Scientist: The target is [Ribosomal protein bS18]-alanine N-acetyltransferase from Alphaproteobacteria: MKLAEPADAALLAAIHAASFAPLERWSDASFSELLGMNGTQALVSGEEGFVMLRLTGDEAEIITLAVRPDFRRAGLGRALMEAAMRVAAIQGGAVMFLEVAEGNEAARRLYASLGFEEVGRRKNYYPDGQAARVLRFPLVGEG

The starting nanobody, numbered sequentially along its chain: DVQLVESGGGLVQPGGSLRLSCAASESISRFQMMAWYRQGPGEQRELVAVIRLAGDTNYADSVKGRFTISRDNAKNMVYLLMSNLRPEDTAVYYCNRLRGGPWGQGTQVTVSS

Modelled complex:
Amino acid sequence: MKLAEPADAALLAAIHAASFAPLERWSDASFSELLGMNGTQALVSGEEGFVMLRLTGDEAEIITLAVRPDFRRAGLGRALMEAAMRVAAIQGGAVMFLEVAEGNEAARRLYASLGFEEVGRRKNYYPDGQAARVLRFPLVGEG
Amino acid sequence: DVQLVESGGGLVQPGGSLRLSCAASESISRFQMMAWYRQGPGEQRELVAVIRLAGDTNYADSVKGRFTISRDNAKNMVYLLMSNLRPEDTAVYYCNRLRGGPWGQGTQVTVSS
């Protein structure tokens, strides 16, 4: 697993396109701009998956997680998330937040298994009317 | 959280044009994808148009060639120029990030025939 470079924008776009519906896909130009933004990083595993995170101050946020369908059985999503959590912690992150659709049981199970805890719920958040669960993980030990 | 205020809707005749505006409460340059959705009575929101931070766009087939989405990141505005309107375009129009978020009240577009 490696930290994406600006030259990897097309690779990230290809993985994203394999994982998302046509209107939801991000272009290589869009990934190039994201990789240039302060505090934004991506970790990529071969051509198989990536996670993108943003660190602002001491708060980290998962921007997107994409795994090619053929590789979802291999626990790659978990490995990418664990790597993102470690990178955020090393870079001074104290806490990581993410939002997940209430009906996305597979993702919710993954995040619970990683130790994320629900700290909020936002009604009617997604275009289909689903609520979002707001999840939090402390990246530093408890005092 | 971003707050979004849609405006520019109204009553138009078939074949008419409208320009919808969406004002955001914070910088939209942080959001990779902005979108317009529409919702008819008793229906779920339908994705209509998408614009990415780099400016590239995509459209639902039902509006392709008639609608144009644009964004002004400096003004925190997203626009939808609608041309050659049809009765089937009648709906409440919403803007948001593609993946969702807090929704505004929307703006009603009514095509009279």

Colleague: All structures and binding effects here are computed estimates that experiments would need to confirm.

Scientist: Is the binder improved by L53K+A54G in CDR2?

Colleague: It appears not; predicted binding worsens. The mutations add a charge and loosen the backbone, but neither version has a reliable pose, so contacts can't explain the drop.

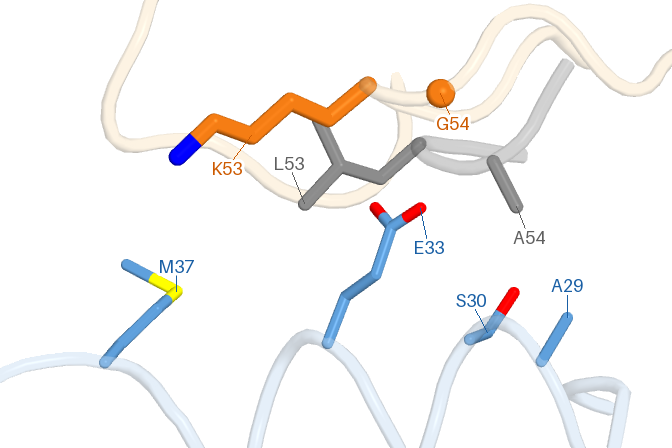
Binder mutations L53K and A54G near target A29, S30, E33 and M37, with old side chains gray, new ones orange and target residues blue. Each close-up shows one of several predicted models, with close polar atoms joined by dashes; only those that persist from model to model count as bonds in the text.

Scientist: How would you rate L53D+Y59E+G101A?

Colleague: Most likely harmful, by the prediction. CDR2 gains acidic groups and CDR3 a methyl, again without a trustworthy pose to interpret.

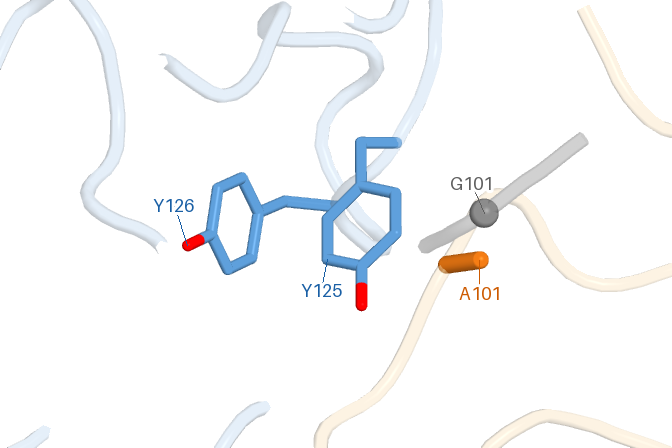
Binder G101A near target Y125 and Y126.

Scientist: Does Q32Y+M33R in CDR1 leave binding better or worse?

Colleague: Worse, as modelled. An aromatic ring and a positive charge arrive together, and the placement stays too uncertain to blame either.

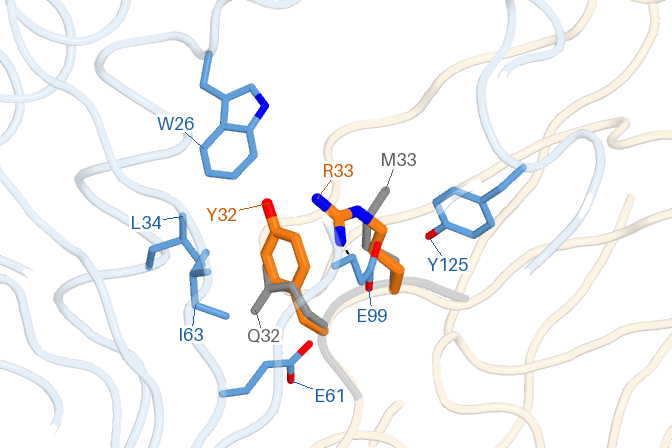
Binder Q32Y and M33R, with the old binder laid onto the new pose, near target W26, L34, E61, I63, E99 and Y125.

Scientist: Is S29R+G100Y beneficial, detrimental or neutral?

Colleague: Detrimental, in the prediction. Small residues in CDR1 and CDR3 become bulky, but there are no dependable contacts to say why that loses. The starting sequence remains the working design.

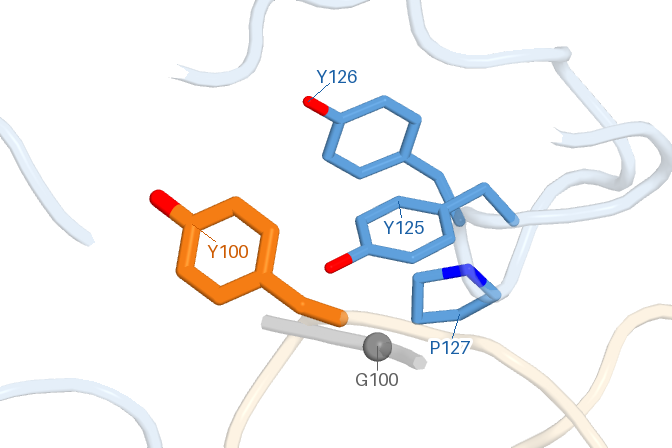
Binder G100Y near target Y125, Y126 and P127.

Scientist: Does Q32Y+V50P+D56E enhance binding?

Colleague: Yes, predicted binding improves, and a credible pose emerges. Binder Y32 lies against the target helix at S30, E33 and L34. In CDR2, P50 grazes target L23, and E56 hydrogen-bonds to target S27, perhaps helped by glutamate's longer reach. No mutation earns the credit alone, and Q32Y also featured in a losing round. This becomes the working design.

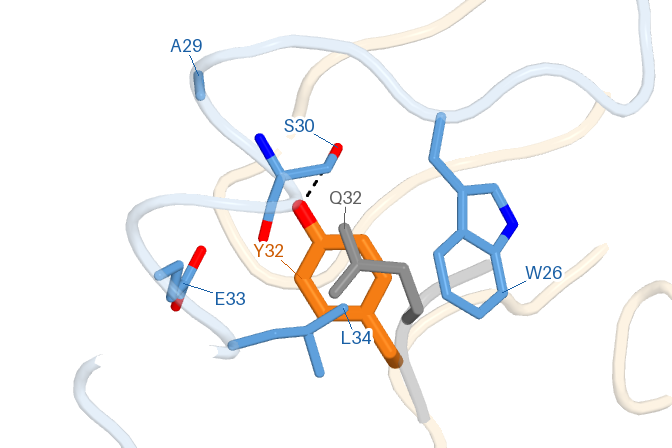
Binder Q32Y near target W26, A29, S30, E33 and L34.

Scientist: Is M33P+P50V predicted to strengthen or weaken binding?

Colleague: To weaken it greatly. Binder M33 rests on target W26 and P50 brushes target L23, but the variant has no reliable pose. Proline may be a poor substitute for methionine's flexible reach, or restoring valine may undo a useful backbone shape.

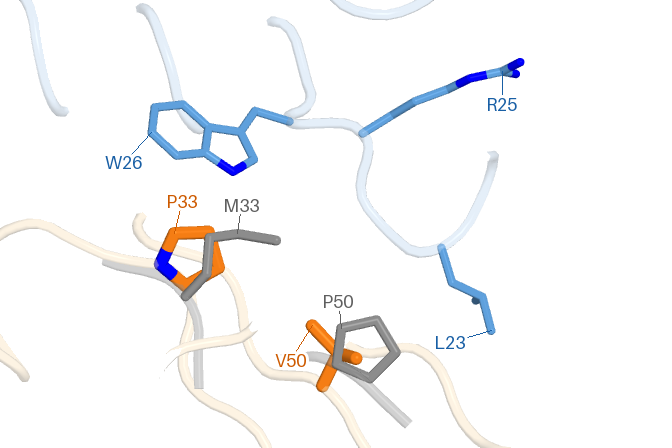
Binder M33P and P50V near target L23, R25 and W26.

Scientist: Is the binder improved by Y32F+G101F+P102V?

Colleague: It appears not; predicted binding falls sharply, and the pose becomes uncertain. Binder Y32, on the target helix, loses its hydroxyl. In CDR3, G101 shares a backbone hydrogen bond with target Y125, and P102 sits against that same residue. Replacing glycine and proline could reshape this close approach.

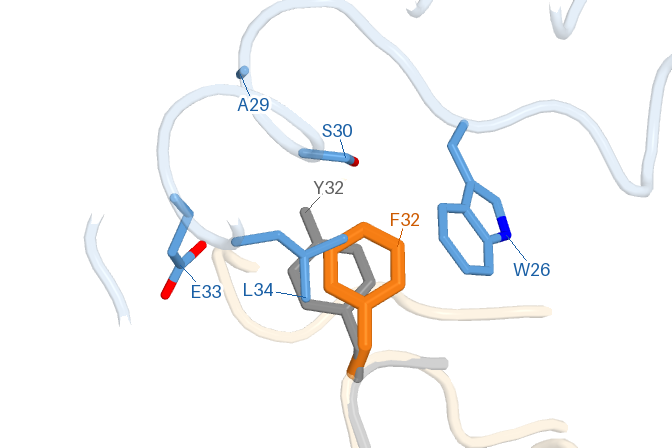
Binder Y32F, laid onto the earlier pose, near target W26, A29, S30, E33 and L34.

Scientist: How would you rate L53K+R99H?

Colleague: Most likely harmful, as computed. Binder L53 leans on target E33, and binder R99 on target F20; the variant can't be placed with confidence. Lysine might seem a natural partner for E33, but both rounds containing L53K lose, each with another mutation.

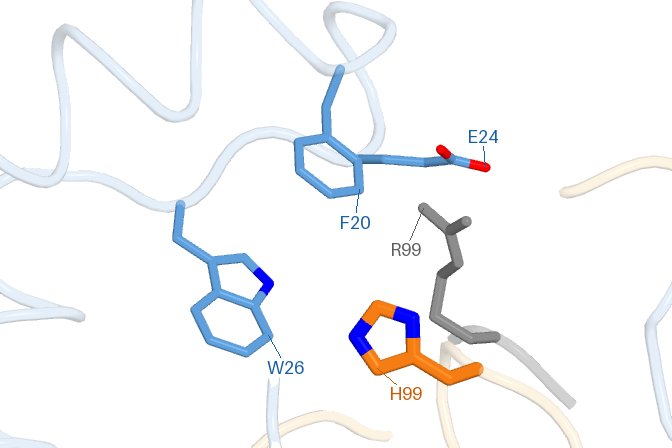
Binder R99H near target F20, E24 and W26.

Scientist: Does Y59F+R99G leave binding better or worse?

Colleague: Better, in the prediction. Binder F59 only skims target L23, as tyrosine does. Binder G99 gives up arginine's contact with target F20 and lightly meets target Y126 and P127. Shedding that long side chain may let CDR3 settle, though the missing hydroxyl at 59 could also matter. Both join the working design.

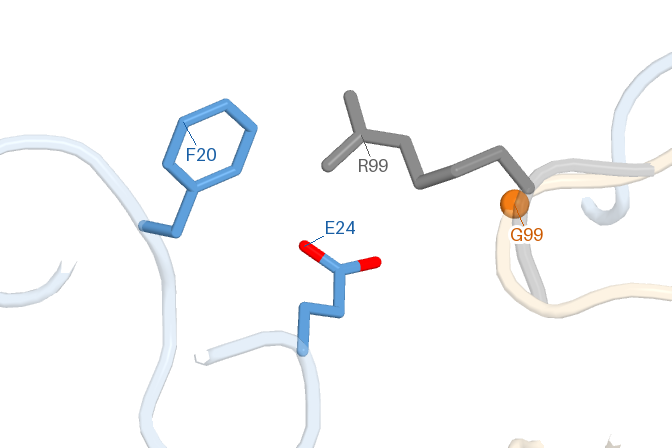
Binder R99G near target F20 and E24.

Scientist: Which label fits R30K+E56R+G99R: beneficial, detrimental or neutral?

Colleague: Strongly detrimental, as modelled, with no dependable pose. Binder R30 has only a glancing contact with target R54. E56R reverses the charge of the group hydrogen-bonding to target S27, and G99R restores bulk to CDR3. Either seems a likelier cause than the conservative R30K.

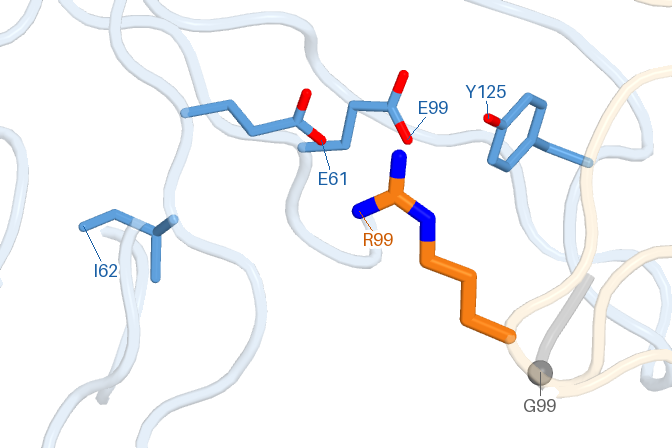
Binder G99R, laid onto the earlier pose, near target E61, I62, E99 and Y125.

Scientist: Does G99Y+P102L enhance binding?

Colleague: No, predicted binding drops steeply, and the placement becomes unreliable. A large ring replaces the binder glycine beside target Y126 and P127, while leucine replaces the proline on target Y125. The loop may need both its compactness and proline's constraint.

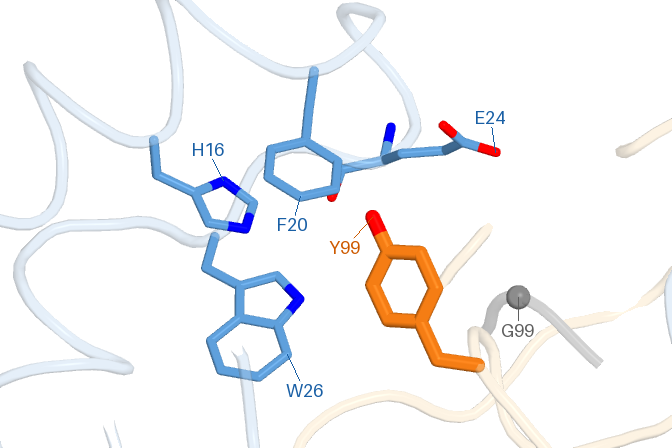
Binder G99Y, laid onto the earlier pose, near target H16, F20, E24 and W26.

Scientist: Is A54L+G101L predicted to strengthen or weaken binding?

Colleague: To weaken it severely. Binder A54 nestles against target A29, and G101 bonds to the backbone of target Y125. Such close approaches may leave little room for leucine, but the variant has no credible pose to show a clash.

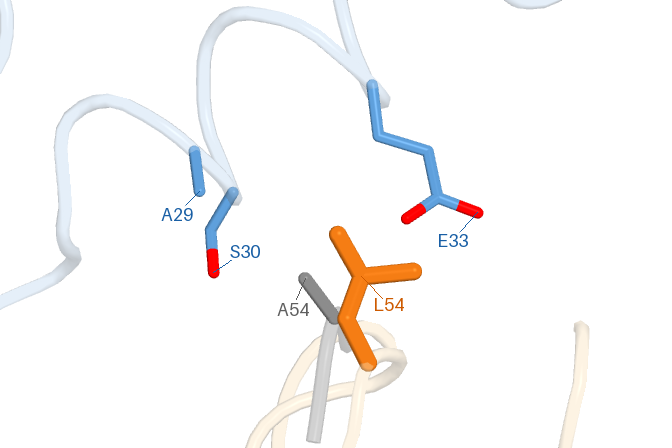
Binder A54L, laid onto the earlier pose, near target A29, S30 and E33.

Scientist: Is the binder improved by Y32W+G101W?

Colleague: It appears not; predicted binding is far worse, with no secure pose. In the current working design, binder Y32 sits among target L34, M37, R54 and I63 and hydrogen-bonds to R54. Tryptophan is larger and lacks the hydroxyl, and it also displaces the binder glycine beside target Y125. Either change could be responsible.

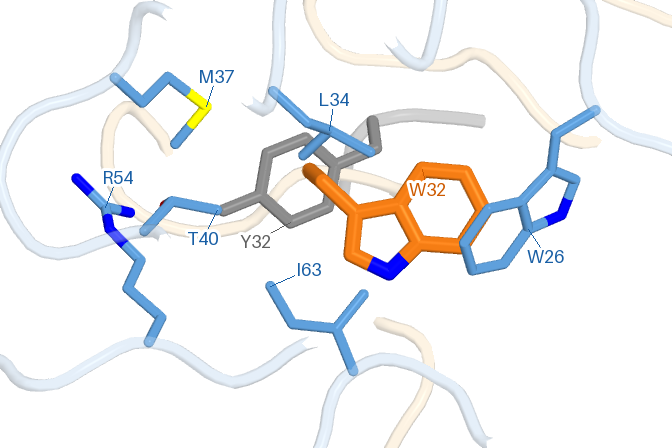
Binder Y32W near target W26, L34, M37, T40, R54 and I63.

Scientist: How would you rate L98F+G99R+G100A?

Colleague: Most likely very harmful, by the prediction. Binder L98 contacts target E24, while G99 and G100 skim the target loop around Y126 and P127. Enlarging them all leaves no reliable pose, possibly because CDR3 becomes crowded or loses the backbone angles glycine allows.

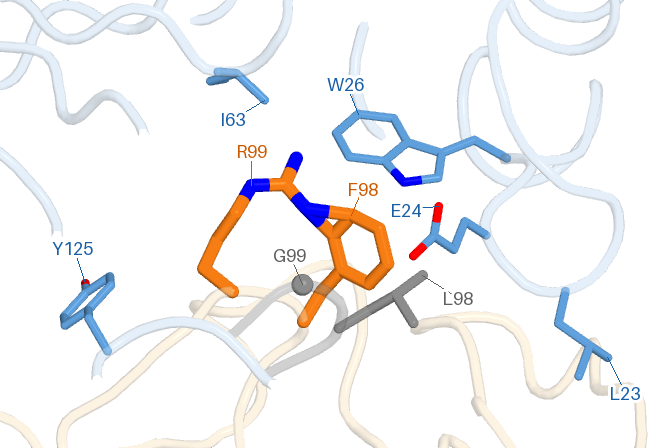
Binder L98F and G99R, laid onto the earlier pose, near target L23, E24, W26, I63 and Y125.

Scientist: Does A54L+G99S leave binding better or worse?

Colleague: Much worse, as computed, although a pose survives. Binder position 54 trades target A29 for E33, and S99 keeps glycine's faint contacts. The losses lie in the framework: binder Q44 leaves target D128, and R45 loses its hydrogen bond to target N124 and its contact with P127. That suggests a local change shifts the whole nanobody.

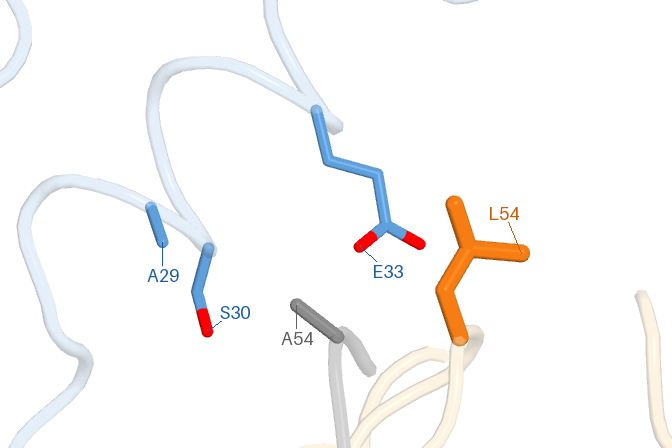
Binder A54L near target A29, S30 and E33.

Scientist: Is Y32H+L53F beneficial, detrimental or neutral?

Colleague: Detrimental, in the prediction. Binder H32 lies along target S30, E33 and L34 and hydrogen-bonds to the S30 backbone, but loses tyrosine's contacts with target M37, R54 and I63. Binder F53 keeps target E33 but loses L34. Histidine may be too short, and phenylalanine's flat ring may fit the helix less well.

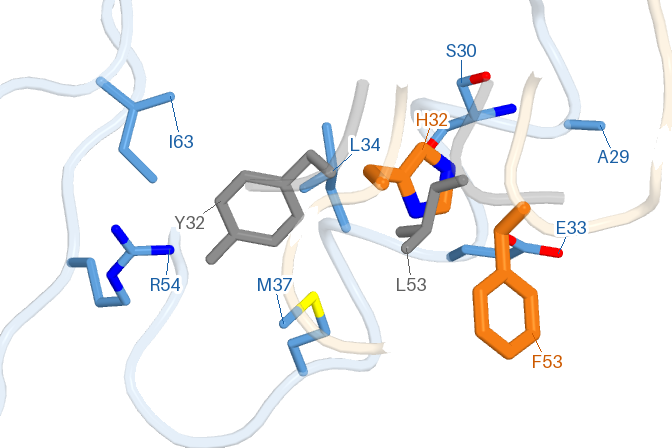
Binder Y32H and L53F near target A29, S30, E33, L34, M37, R54 and I63.

Scientist: Does R30Y+L53I enhance binding?

Colleague: Yes, predicted binding improves greatly. Binder Y30 hydrogen-bonds through its backbone to target R54, which arginine only grazes; removing a positive charge there may ease repulsion. Binder I53 keeps target E33 and L34 and adds S30 and M37, while binder A54 gains contact and a backbone hydrogen bond with target S30. Isoleucine's branching may seat CDR2 more snugly, though the mutations aren't separated. Both enter the working design.

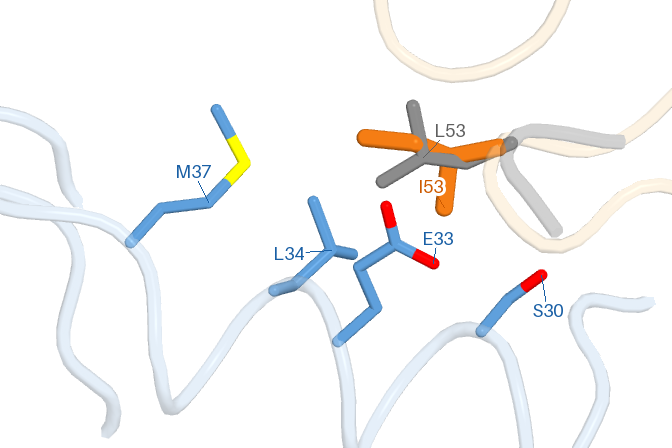
Binder L53I near target S30, E33, L34 and M37.

Scientist: Is Y30R+R52K+E56D predicted to strengthen or weaken binding?

Colleague: To weaken it greatly, leaving the pose uncertain. Each position supplies hydrogen bonds: binder Y30 to target R54, R52 to the backbone of target L23 and R25, and E56 to target S27 and S30. Lysine lacks arginine's forked donor group and aspartate is shorter than glutamate, so preserving charge may not preserve geometry. Undoing R30Y could also contribute.

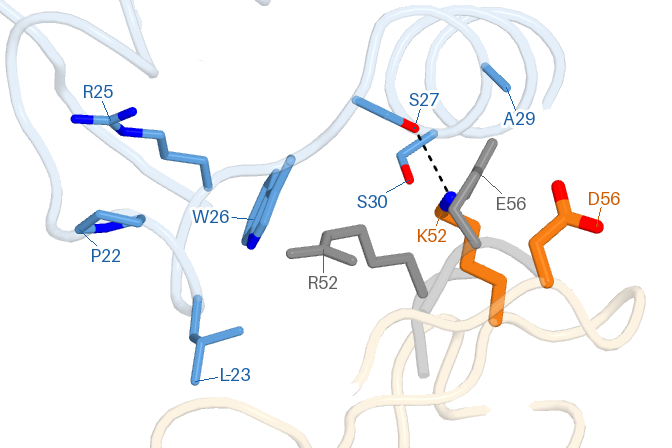
Binder R52K and E56D near target P22, L23, R25, W26, S27, A29 and S30.

Scientist: Which design comes out best overall?

Colleague: The one carrying R30Y+Q32Y+V50P+L53I+D56E+Y59F+R99G, with a confident modelled interface and far better predicted binding than the start: DVQLVESGGGLVQPGGSLRLSCAASESISYFYMMAWYRQGPGEQRELVAPIRIAGETNFADSVKGRFTISRDNAKNMVYLLMSNLRPEDTAVYYCNRLGGGPWGQGTQVTVSS

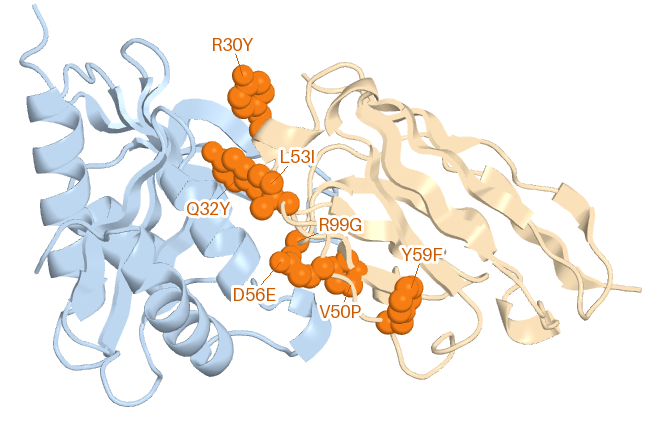
The whole final complex, with the target pale blue, the binder pale orange and side chains that differ from the start as orange spheres.

Scientist: So what does this target want from a binder?

Colleague: Around the target helix from A29 to L34, the predictions favor close nonpolar contact with well-placed hydrogen bonds. Binder position 32 suits tyrosine, whose ring meets target L34, M37 and I63 and which hydrogen-bonds to target T40 and R54. Alongside it, they favor uncharged Y30, branched I53, small A54, and M33 against target W26.

Along target L23 to S30, they favor long polar side chains, binder R52 and E56, with binder L47, P50 and N58 gathered on L23 and L98 on E24.

At the target loop from N124 to D128, they favor glycines at binder 99 to 101 followed by P102. Binder R97 hydrogen-bonds to target Y125 and forms a salt bridge with target E99, while framework Y37, Q44, R45 and W103 hold the loop too.

Since mutations always come in groups, individual preferences are inferences. Still, the predictions argue against enlarging A54 or the CDR3 glycines, putting a charge or ring at 53, replacing Y32 or M33, and shortening R52 or E56.